# A nanobody against primosomal replication protein N

A leucine stands on a strand of primosomal replication protein N from a Betaproteobacteria bacterium, offering a nonpolar side chain and a backbone open to hydrogen bonding. Nearby lie a serine, an arginine and acidic side chains. The binder addressing this patch is a nanobody, numbered sequentially rather than by an antibody scheme.

Target: MGPESNSVSLQAVLLSMQSLRYTPGGVAMIDAVLSHRSTQREGGHPRQVELDMSARFADRAAEQLSRTPLGSVLRVQGFLAPRRRGSKSVLLHVTEFQQDPTPASLSGSV

Starting nanobody: QVQLVESGGGLVQPGRSLRLSCAASGYDFSVRSMAWYRQAPGKQRELVASIISSGSPGYADSVKGRFTISRDNGKNTVYLQMNSLKPEDTAVYYCNVVLTDYWGQGTQVTVSS

Folding the sequences together gives this model.
Amino acid sequence: MGPESNSVSLQAVLLSMQSLRYTPGGVAMIDAVLSHRSTQREGGHPRQVELDMSARFADRAAEQLSRTPLGSVLRVQGFLAPRRRGSKSVLLHVTEFQQDPTPASLSGSV
Amino acid sequence: QVQLVESGGGLVQPGRSLRLSCAASGYDFSVRSMAWYRQAPGKQRELVASIISSGSPGYADSVKGRFTISRDNGKNTVYLQMNSLKPEDTAVYYCNVVLTDYWGQGTQVTVSS
Repeated sequence: MGPESNSVSLQAVLLSMQSLRYTPGGVAMIDAVLSHRSTQREGGHPRQVELDMSARFADRAAEQLSRTPLGSVLRVQGFLAPRRRGSKSVLLHVTEFQQDPTPASLSGSV
Repeated sequence: QVQLVESGGGLVQPGRSLRLSCAASGYDFSVRSMAWYRQAPGKQRELVASIISSGSPGYADSVKGRFTISRDNGKNTVYLQMNSLKPEDTAVYYCNVVLTDYWGQGTQVTVSS
């Protein structure tokens, strides 16, 4: 039996999203960019991590995302797949997410 | 130290255009994603447009097709071209380094007859 695990958890800002679209089979889809910055530990040392991740939301997650403001902080769960068969570029397929409260630094002073 | 300075705001009639600029300094602009936010009185600040370091843009639905974000890494400047302005676009517009608390002081845009 080969490896079965393919799970990604990420906290990121919803930086952009395309318009909601539907497949011929009626499945809702949104492609989005998620922006992440953190400090991680690698071999006992701090490492700064910045990335903009291409993500695809489908079905219920896409419909939920369509009602989510840009700039929202999301906790996403999903899996990685090639953008297309044979591609070295990967896409995060989001299966579920929760919206976190917006940090004061992103909302600014009012 | 990081500085962001917005300019180009003003009072315009509906249907007209404005171009905002944000001059950035104090960090490596060329590798950071940038965003324009706006805040109308009594409302929360909302993301209007974003641009990643490679130049790919994103837009809120309310401005899509009317606003264009761009960047000039040679001048450390991000721009927001705002066409077909509507009264609901009235707000203070802020430039931001994405995922940071670095903000400009804002530039007022007022769209009114």

Every structure and outcome here is a prediction, with no binding experiment behind it. Each candidate is built on the baseline, the best design so far, and compared with it. All substitutions are in the nanobody.

## The contacts around the target's Leu15

The first candidate changes Ile52 to His in CDR2 and Val98 to Ser in CDR3. The isoleucine rests against the target's Asp52, and the valine against its Leu15. Computed binding goes down, and the model cannot place the nanobody reliably. Both substitutions trade hydrocarbon for polar groups, which may weaken the packing.

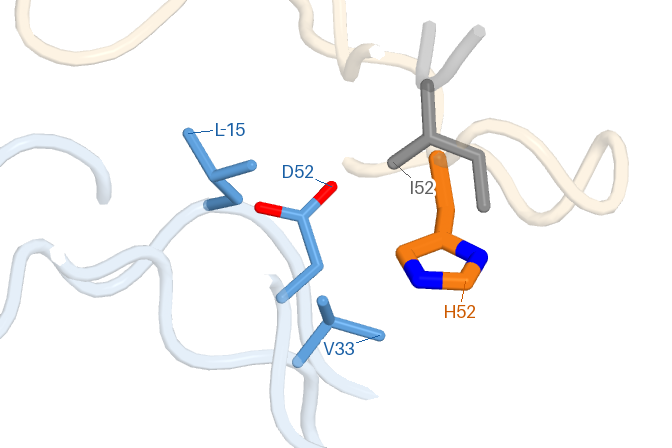
Ile52 to His near the target's Leu15, Val33 and Asp52, with the old side chain gray, the new one orange and target residues blue. These views use one predicted model apiece and draw its polar contacts as dashes; the discussion ignores those that don't recur across predictions.

Next come Ser50 to Arg, Val98 to Gly and Asp101 to Ile. Ser50, in CDR2, touches the target's Leu15 and hydrogen-bonds to its backbone; Val98 meets the same leucine, and Asp101 the target's Ser105. The combination is predicted to be harmful, with no dependable pose. Arginine may crowd Leu15, while glycine leaves no side chain to cover it.

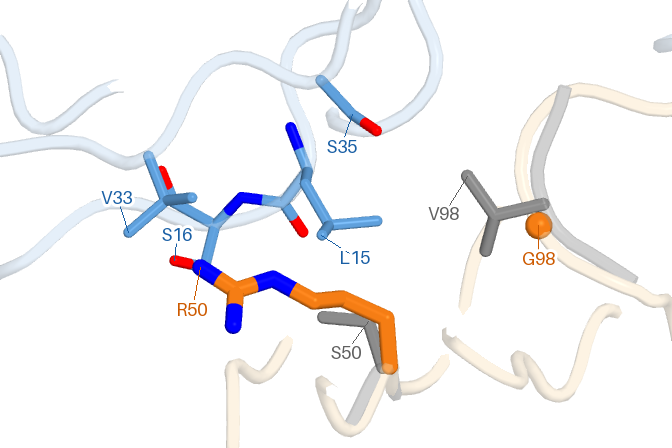
Ser50 to Arg and Val98 to Gly, laid onto the baseline pose, with the target's Leu15, Ser16, Val33 and Ser35.

Arg32 to Tyr is then paired with Val98 to Ser, again at the Leu15 contact. Arg32, in CDR1, forms a salt bridge with the target's Glu50 but sits near its like-charged Arg37. This candidate is less likely to bind, by the model, and its placement is uncertain. Loss of Val98 is common to the candidates so far, so it is a suspect, though never tested alone.

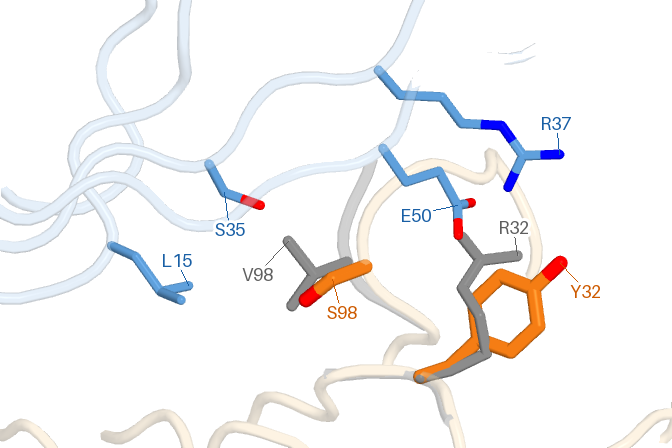
Arg32 to Tyr and Val98 to Ser, overlaid on the baseline pose, with the target's Leu15, Ser35, Arg37 and Glu50.

## CDR1, CDR2 and the target's acidic side chains

Another candidate combines Val31 to Phe, Ser33 to Asp and Ser53 to Lys. Of the old residues, only Ser33 has a consistent contact, a hydrogen bond to the target's Asp52. Computed binding goes up, and this becomes the baseline.

Phe31 grazes the target's Glu50. Asp33 lies against the target's Leu15 and hydrogen-bonds to its Ser35, while Lys53 forms a salt bridge with its Asp52. The framework's Arg45 loses touch with the target's Gly108. Asp33 also brings negative charge close to Asp52, a repulsion the lysine may offset, but the credit cannot be divided among the substitutions.

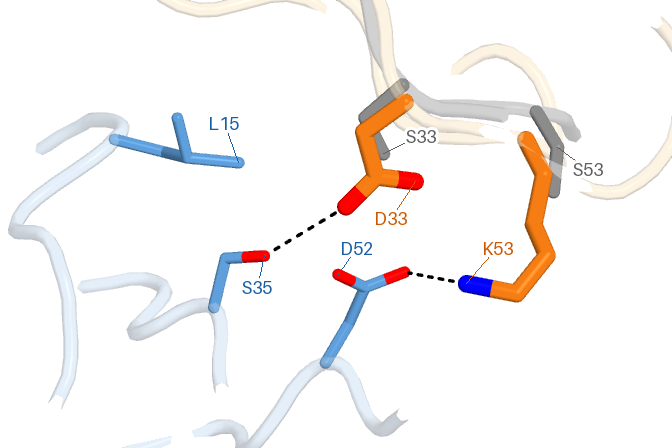
Ser33 to Asp and Ser53 to Lys beside the target's Leu15, Ser35 and Asp52.

Arg32 to Phe replaces the residue that salt-bridges the target's Glu50 and leans on its Arg37, while Thr100 to Ser alters a faint CDR3 contact with its Leu106. The pair is predicted to be harmless but no help, so the baseline stays. Phe32 still lies against Arg37 and Glu50, and Ser100 brushes the target's Arg37 and Ser105. Losing an attraction and a repulsion together may roughly cancel out.

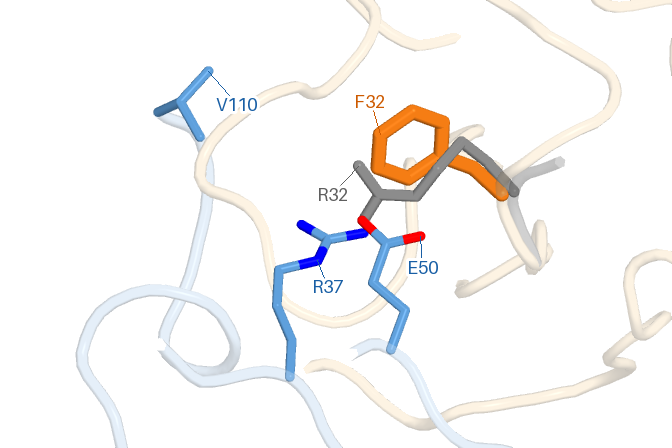
Arg32 to Phe with the target's Arg37, Glu50 and Val110.

Asp33 to Gly removes the side chain touching the target's Leu15 and Ser35. It comes with Tyr102 to Asn, at a CDR3 position that makes no lasting target contact. Computed binding falls sharply, and no trustworthy pose emerges. Glycine cannot keep the side-chain hydrogen bond, and the tyrosine may have supported the nanobody's own loop.

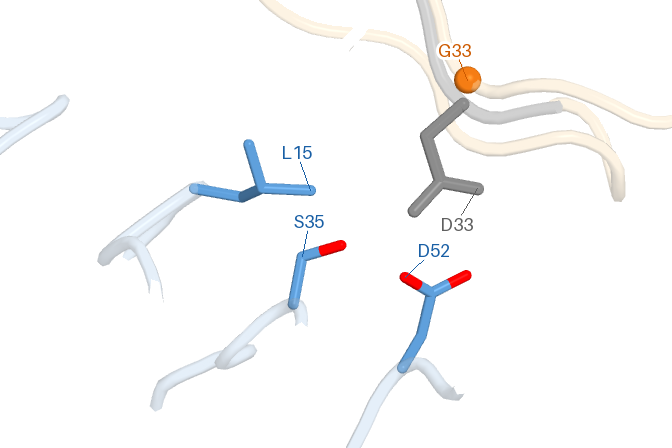
Asp33 to Gly with the target's Leu15, Ser35 and Asp52.

Lys53 to Gln changes the salt-bridge partner of the target's Asp52, and Tyr102 to Phe trims a hydroxyl away from the interface. Together they are computed to be unfavorable. Neither new residue holds a target contact. The lost charge pair is the simplest explanation, although the phenylalanine may contribute.

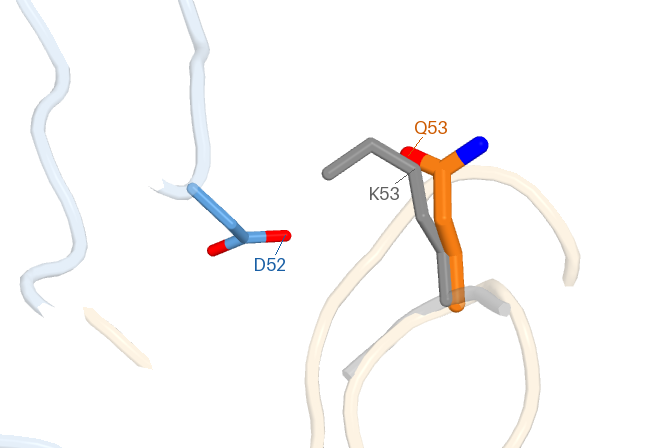
Lys53 to Gln near the target's Asp52.

The next substitutions are Ser50 to Leu, at the hydrogen bond to the target's Leu15 backbone, and Tyr102 to Thr, outside the contact area. The model finds this candidate much less likely to bind and settles on no clear pose. Leucine might seem a natural partner for another leucine, but it cannot replace serine's hydroxyl and may not fit.

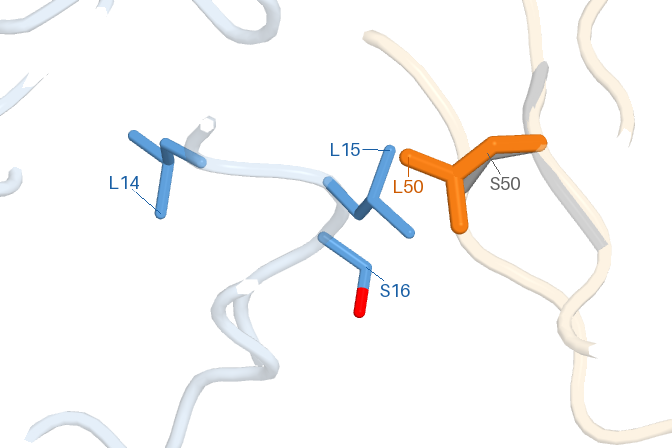
Ser50 to Leu, superposed on the baseline pose, with the target's Leu14, Leu15 and Ser16.

Arg32 to Lys keeps a positive charge by the target's Glu50 and Arg37, and Ser56 to Thr alters a CDR2 residue with no regular target partner. Computed binding is essentially unchanged, and neither is carried forward. Lys32 retains both the salt bridge and the repulsion, which probably explains the tie; Thr56 stays out of contact. Elsewhere, Arg45 regains the target's Gly108, and the backbone of Leu99 hydrogen-bonds to the target's Arg37.

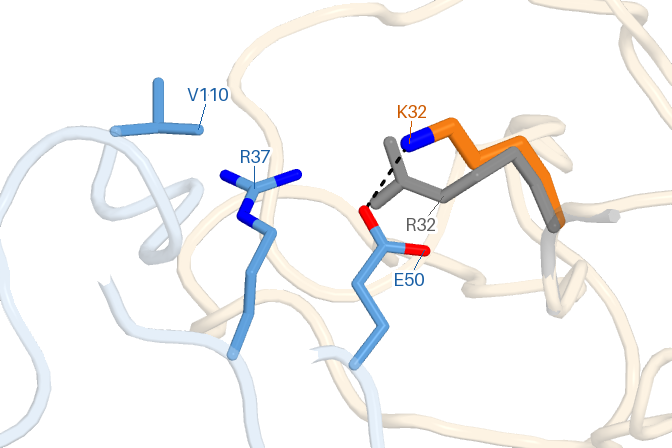
Arg32 to Lys with the target's Arg37, Glu50 and Val110.

Asp33 to Gln lengthens and neutralizes the residue facing the target's Leu15 and Ser35, while the noncontacting position changes from Tyr102 to Asp. This is predicted to be very harmful, and the complex is poorly defined. Glutamine would ease repulsion with the target's Asp52 but may be too long for the Ser35 hydrogen bond. Losing the aromatic ring at 102 could also matter.

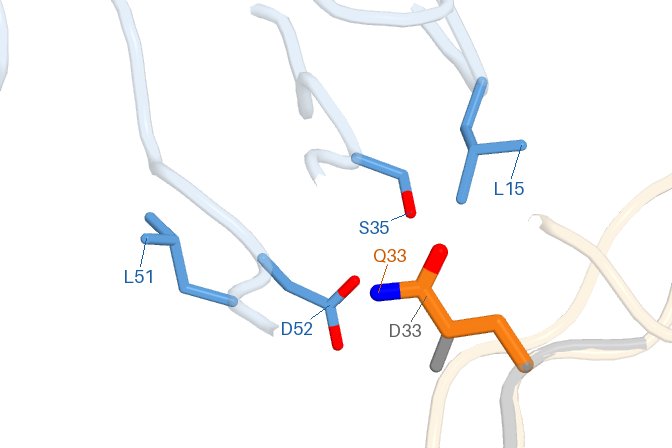
Asp33 to Gln, laid onto the baseline pose, with the target's Leu15, Ser35, Leu51 and Asp52.

Asp33 to Thr and Lys53 to Ser together change the partners of the target's Ser35 and Asp52. Computed binding drops steeply, leaving no credible placement. Tyr102 is intact here, so the cause lies within this pair. Branched threonine may sit badly against the target's Leu15, and serine cannot form the salt bridge.

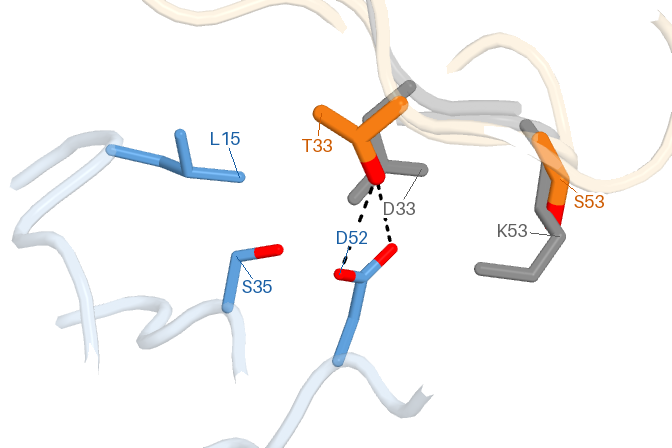
Asp33 to Thr and Lys53 to Ser with the target's Leu15, Ser35 and Asp52.

## CDR2, CDR3 and the strand around the target's Ser35

A further candidate carries Ile52 to Tyr, Val97 to Phe and Thr100 to Val. Ile52 meets the target's Asp52, Val97 has no stable target contact, and Thr100 skims the target's Leu106. The set is computed to be strongly unfavorable, with an unresolved pose. The large rings could crowd the interface or distort CDR3.

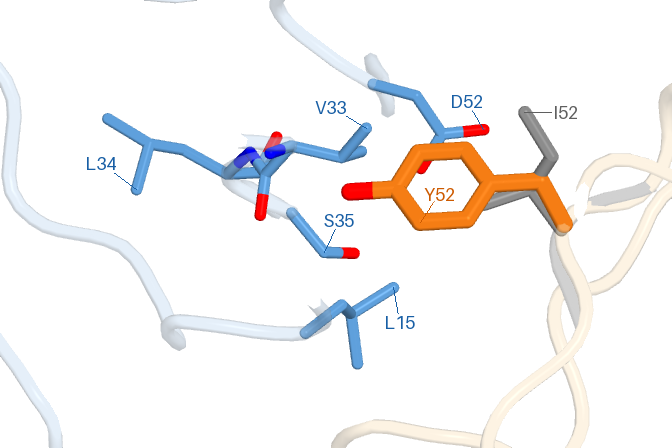
Ile52 to Tyr, overlaid on the baseline pose, with the target's Leu15, Val33, Leu34, Ser35 and Asp52.

Ser50 to Trp accompanies Val97 to Thr and Leu99 to Ile. Ser50 bonds to the target's Leu15 backbone, Val97 has no target partner, and Leu99 lies across the target's Val13, Ser35, His36 and Arg37. By the model, binding becomes far less likely, and no reliable complex forms. Tryptophan's bulk at a serine site is a plausible cause, though the other changes cannot be cleared.

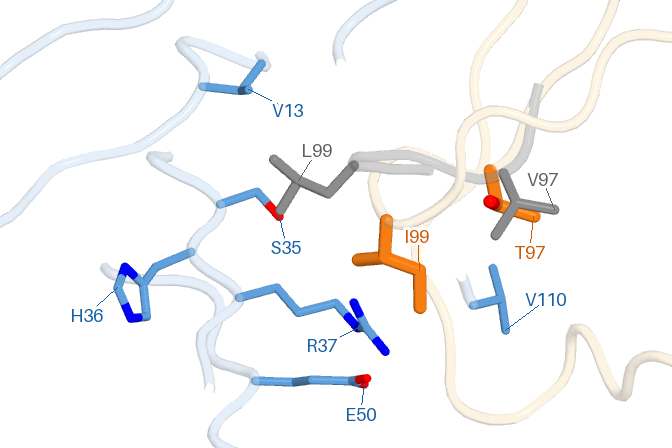
Leu99 to Ile and Val97 to Thr, laid onto the baseline pose, with the target's Val13, Ser35, His36, Arg37, Glu50 and Val110.

Lys53 to Ser takes the positive charge away from the target's Asp52, and Leu99 to Asn puts an amide against the stretch from its Ser35 to Arg37. The pair is predicted to be helpful and becomes the baseline.

Ser53 only brushes Asp52. Asn99, however, hydrogen-bonds to both the side chain and backbone of Ser35 while still touching Arg37, and Val98 now reaches the target's Val13. An amide can satisfy polar groups that leucine merely covers, which probably outweighs the lost salt bridge. Since Ser53 is tolerated here, Thr33 also looks the likelier culprit in their earlier pairing.

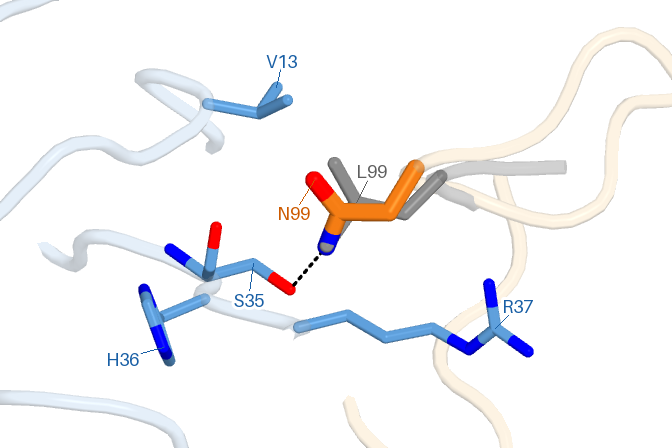
Leu99 to Asn with the target's Val13, Ser35, His36 and Arg37.

On this baseline, Ser50 to Leu and Ile52 to Thr alter the contacts with the target's Leu15 and Asp52, and Tyr102 to Ser changes a residue clear of the target. Computed binding goes down a long way, and the pose is doubtful. As before, Leu50 forfeits the hydrogen bond to the target's backbone, though the other substitutions may share the blame.

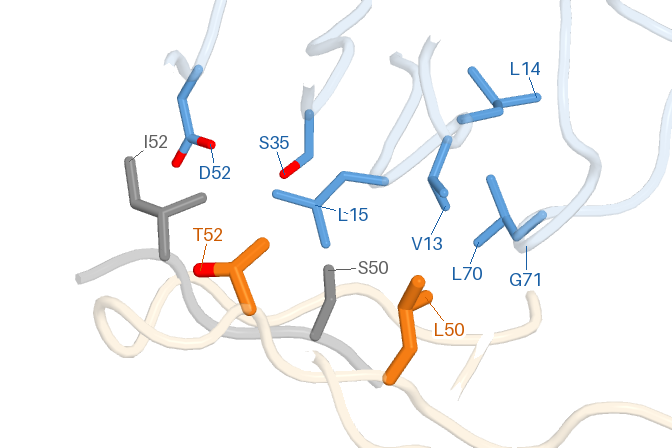
Ser50 to Leu and Ile52 to Thr with target residues including Val13, Leu15, Ser35 and Asp52.

## CDR1, CDR2 and the surface from Leu15 to Asp52 of the target

Phe31 to Leu changes a glancing contact with the target's Glu50, and Ser50 to Glu places an acid by its Leu15 backbone. The result is computed to be highly unfavorable, without a convincing pose. Glutamate is longer than serine and cannot normally donate a hydrogen bond, so polarity alone may not suffice here.

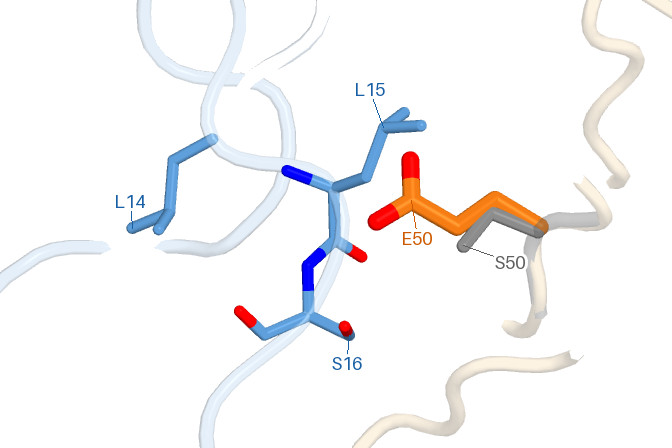
Ser50 to Glu, superposed on the baseline pose, with the target's Leu14, Leu15 and Ser16.

Asp33 to His puts a ring at the contact with the target's Leu15 and Ser35, while Asp101 to Thr changes a light touch on its Ser105. The prediction is that this does great harm, and the nanobody's position becomes uncertain. Histidine may be too bulky for a spot that has accommodated serine and aspartate.

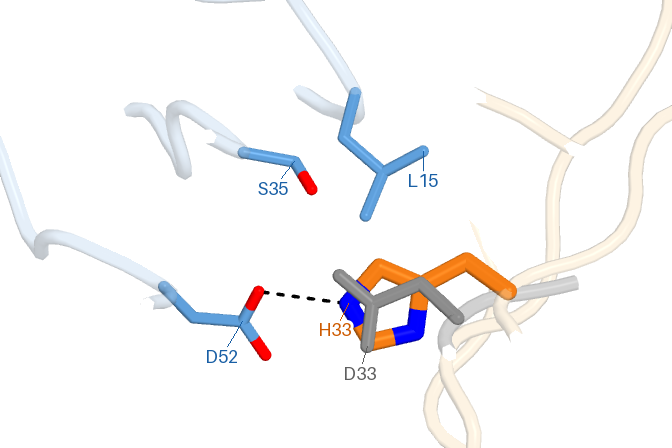
Asp33 to His with the target's Leu15, Ser35 and Asp52.

Ser53 to Lys revisits the residue grazing the target's Asp52, together with Tyr102 to Trp, where the tyrosine has no persistent target contact. This candidate is more likely to bind, by the model, and both substitutions are kept. Lys53 now forms salt bridges with the target's Glu50 and Asp52, plausibly adding to the hydrogen bonds from Asn99. Trp102 stays off the target, so contacts do not explain any part it plays.

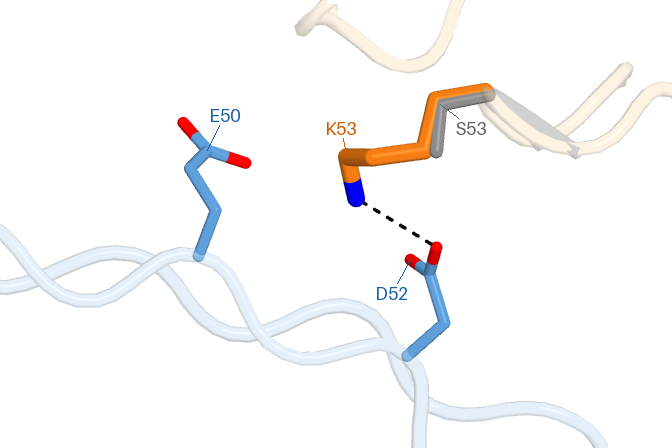
Ser53 to Lys with the target's Glu50 and Asp52.

## What this surface asks of a binder

That last candidate is the best overall, with a confidently modelled interface and far better predicted binding than the start. It carries Val31 to Phe, Ser33 to Asp, Ser53 to Lys, Leu99 to Asn and Tyr102 to Trp.

Final nanobody: QVQLVESGGGLVQPGRSLRLSCAASGYDFSFRDMAWYRQAPGKQRELVASIIKSGSPGYADSVKGRFTISRDNGKNTVYLQMNSLKPEDTAVYYCNVVNTDWWGQGTQVTVSS

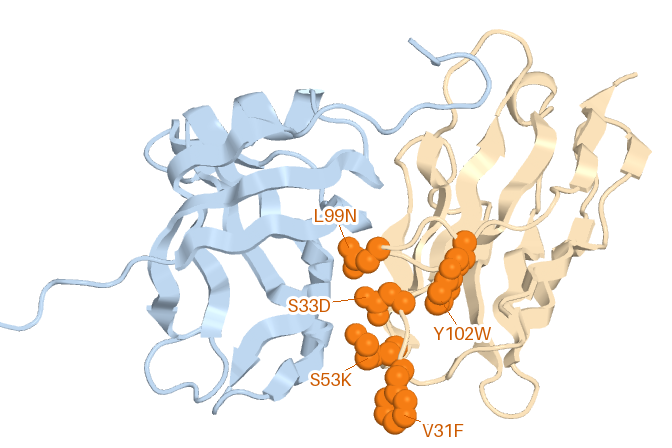
The final complex, with the target pale blue, the nanobody pale orange and side chains that differ from the start as orange spheres.

The predictions favor a close fit around the target's Leu15, with small Ser50 bonding to its backbone and nonpolar Val98 covering it and the neighboring Val13. They favor compact hydrogen-bonding partners, Asp33 and Asn99, for the target's Ser35. For its Glu50 and Asp52, they favor a positive Lys53, with Ile52 resting alongside. Position 32 is more forgiving, accepting arginine, lysine or phenylalanine. In the framework, Leu47 meets the target's Leu70 and Gly71, and Lys64 bonds to its Met17 backbone, though neither was varied.

The changes to avoid are larger residues at nanobody position 50, smaller ones at 98, replacements for Ile52, glycine or bulkier residues at 33, and loss of the aromatic ring at 102. Each appeared only alongside other substitutions, so these cautions are inferred from recurring patterns in the predictions.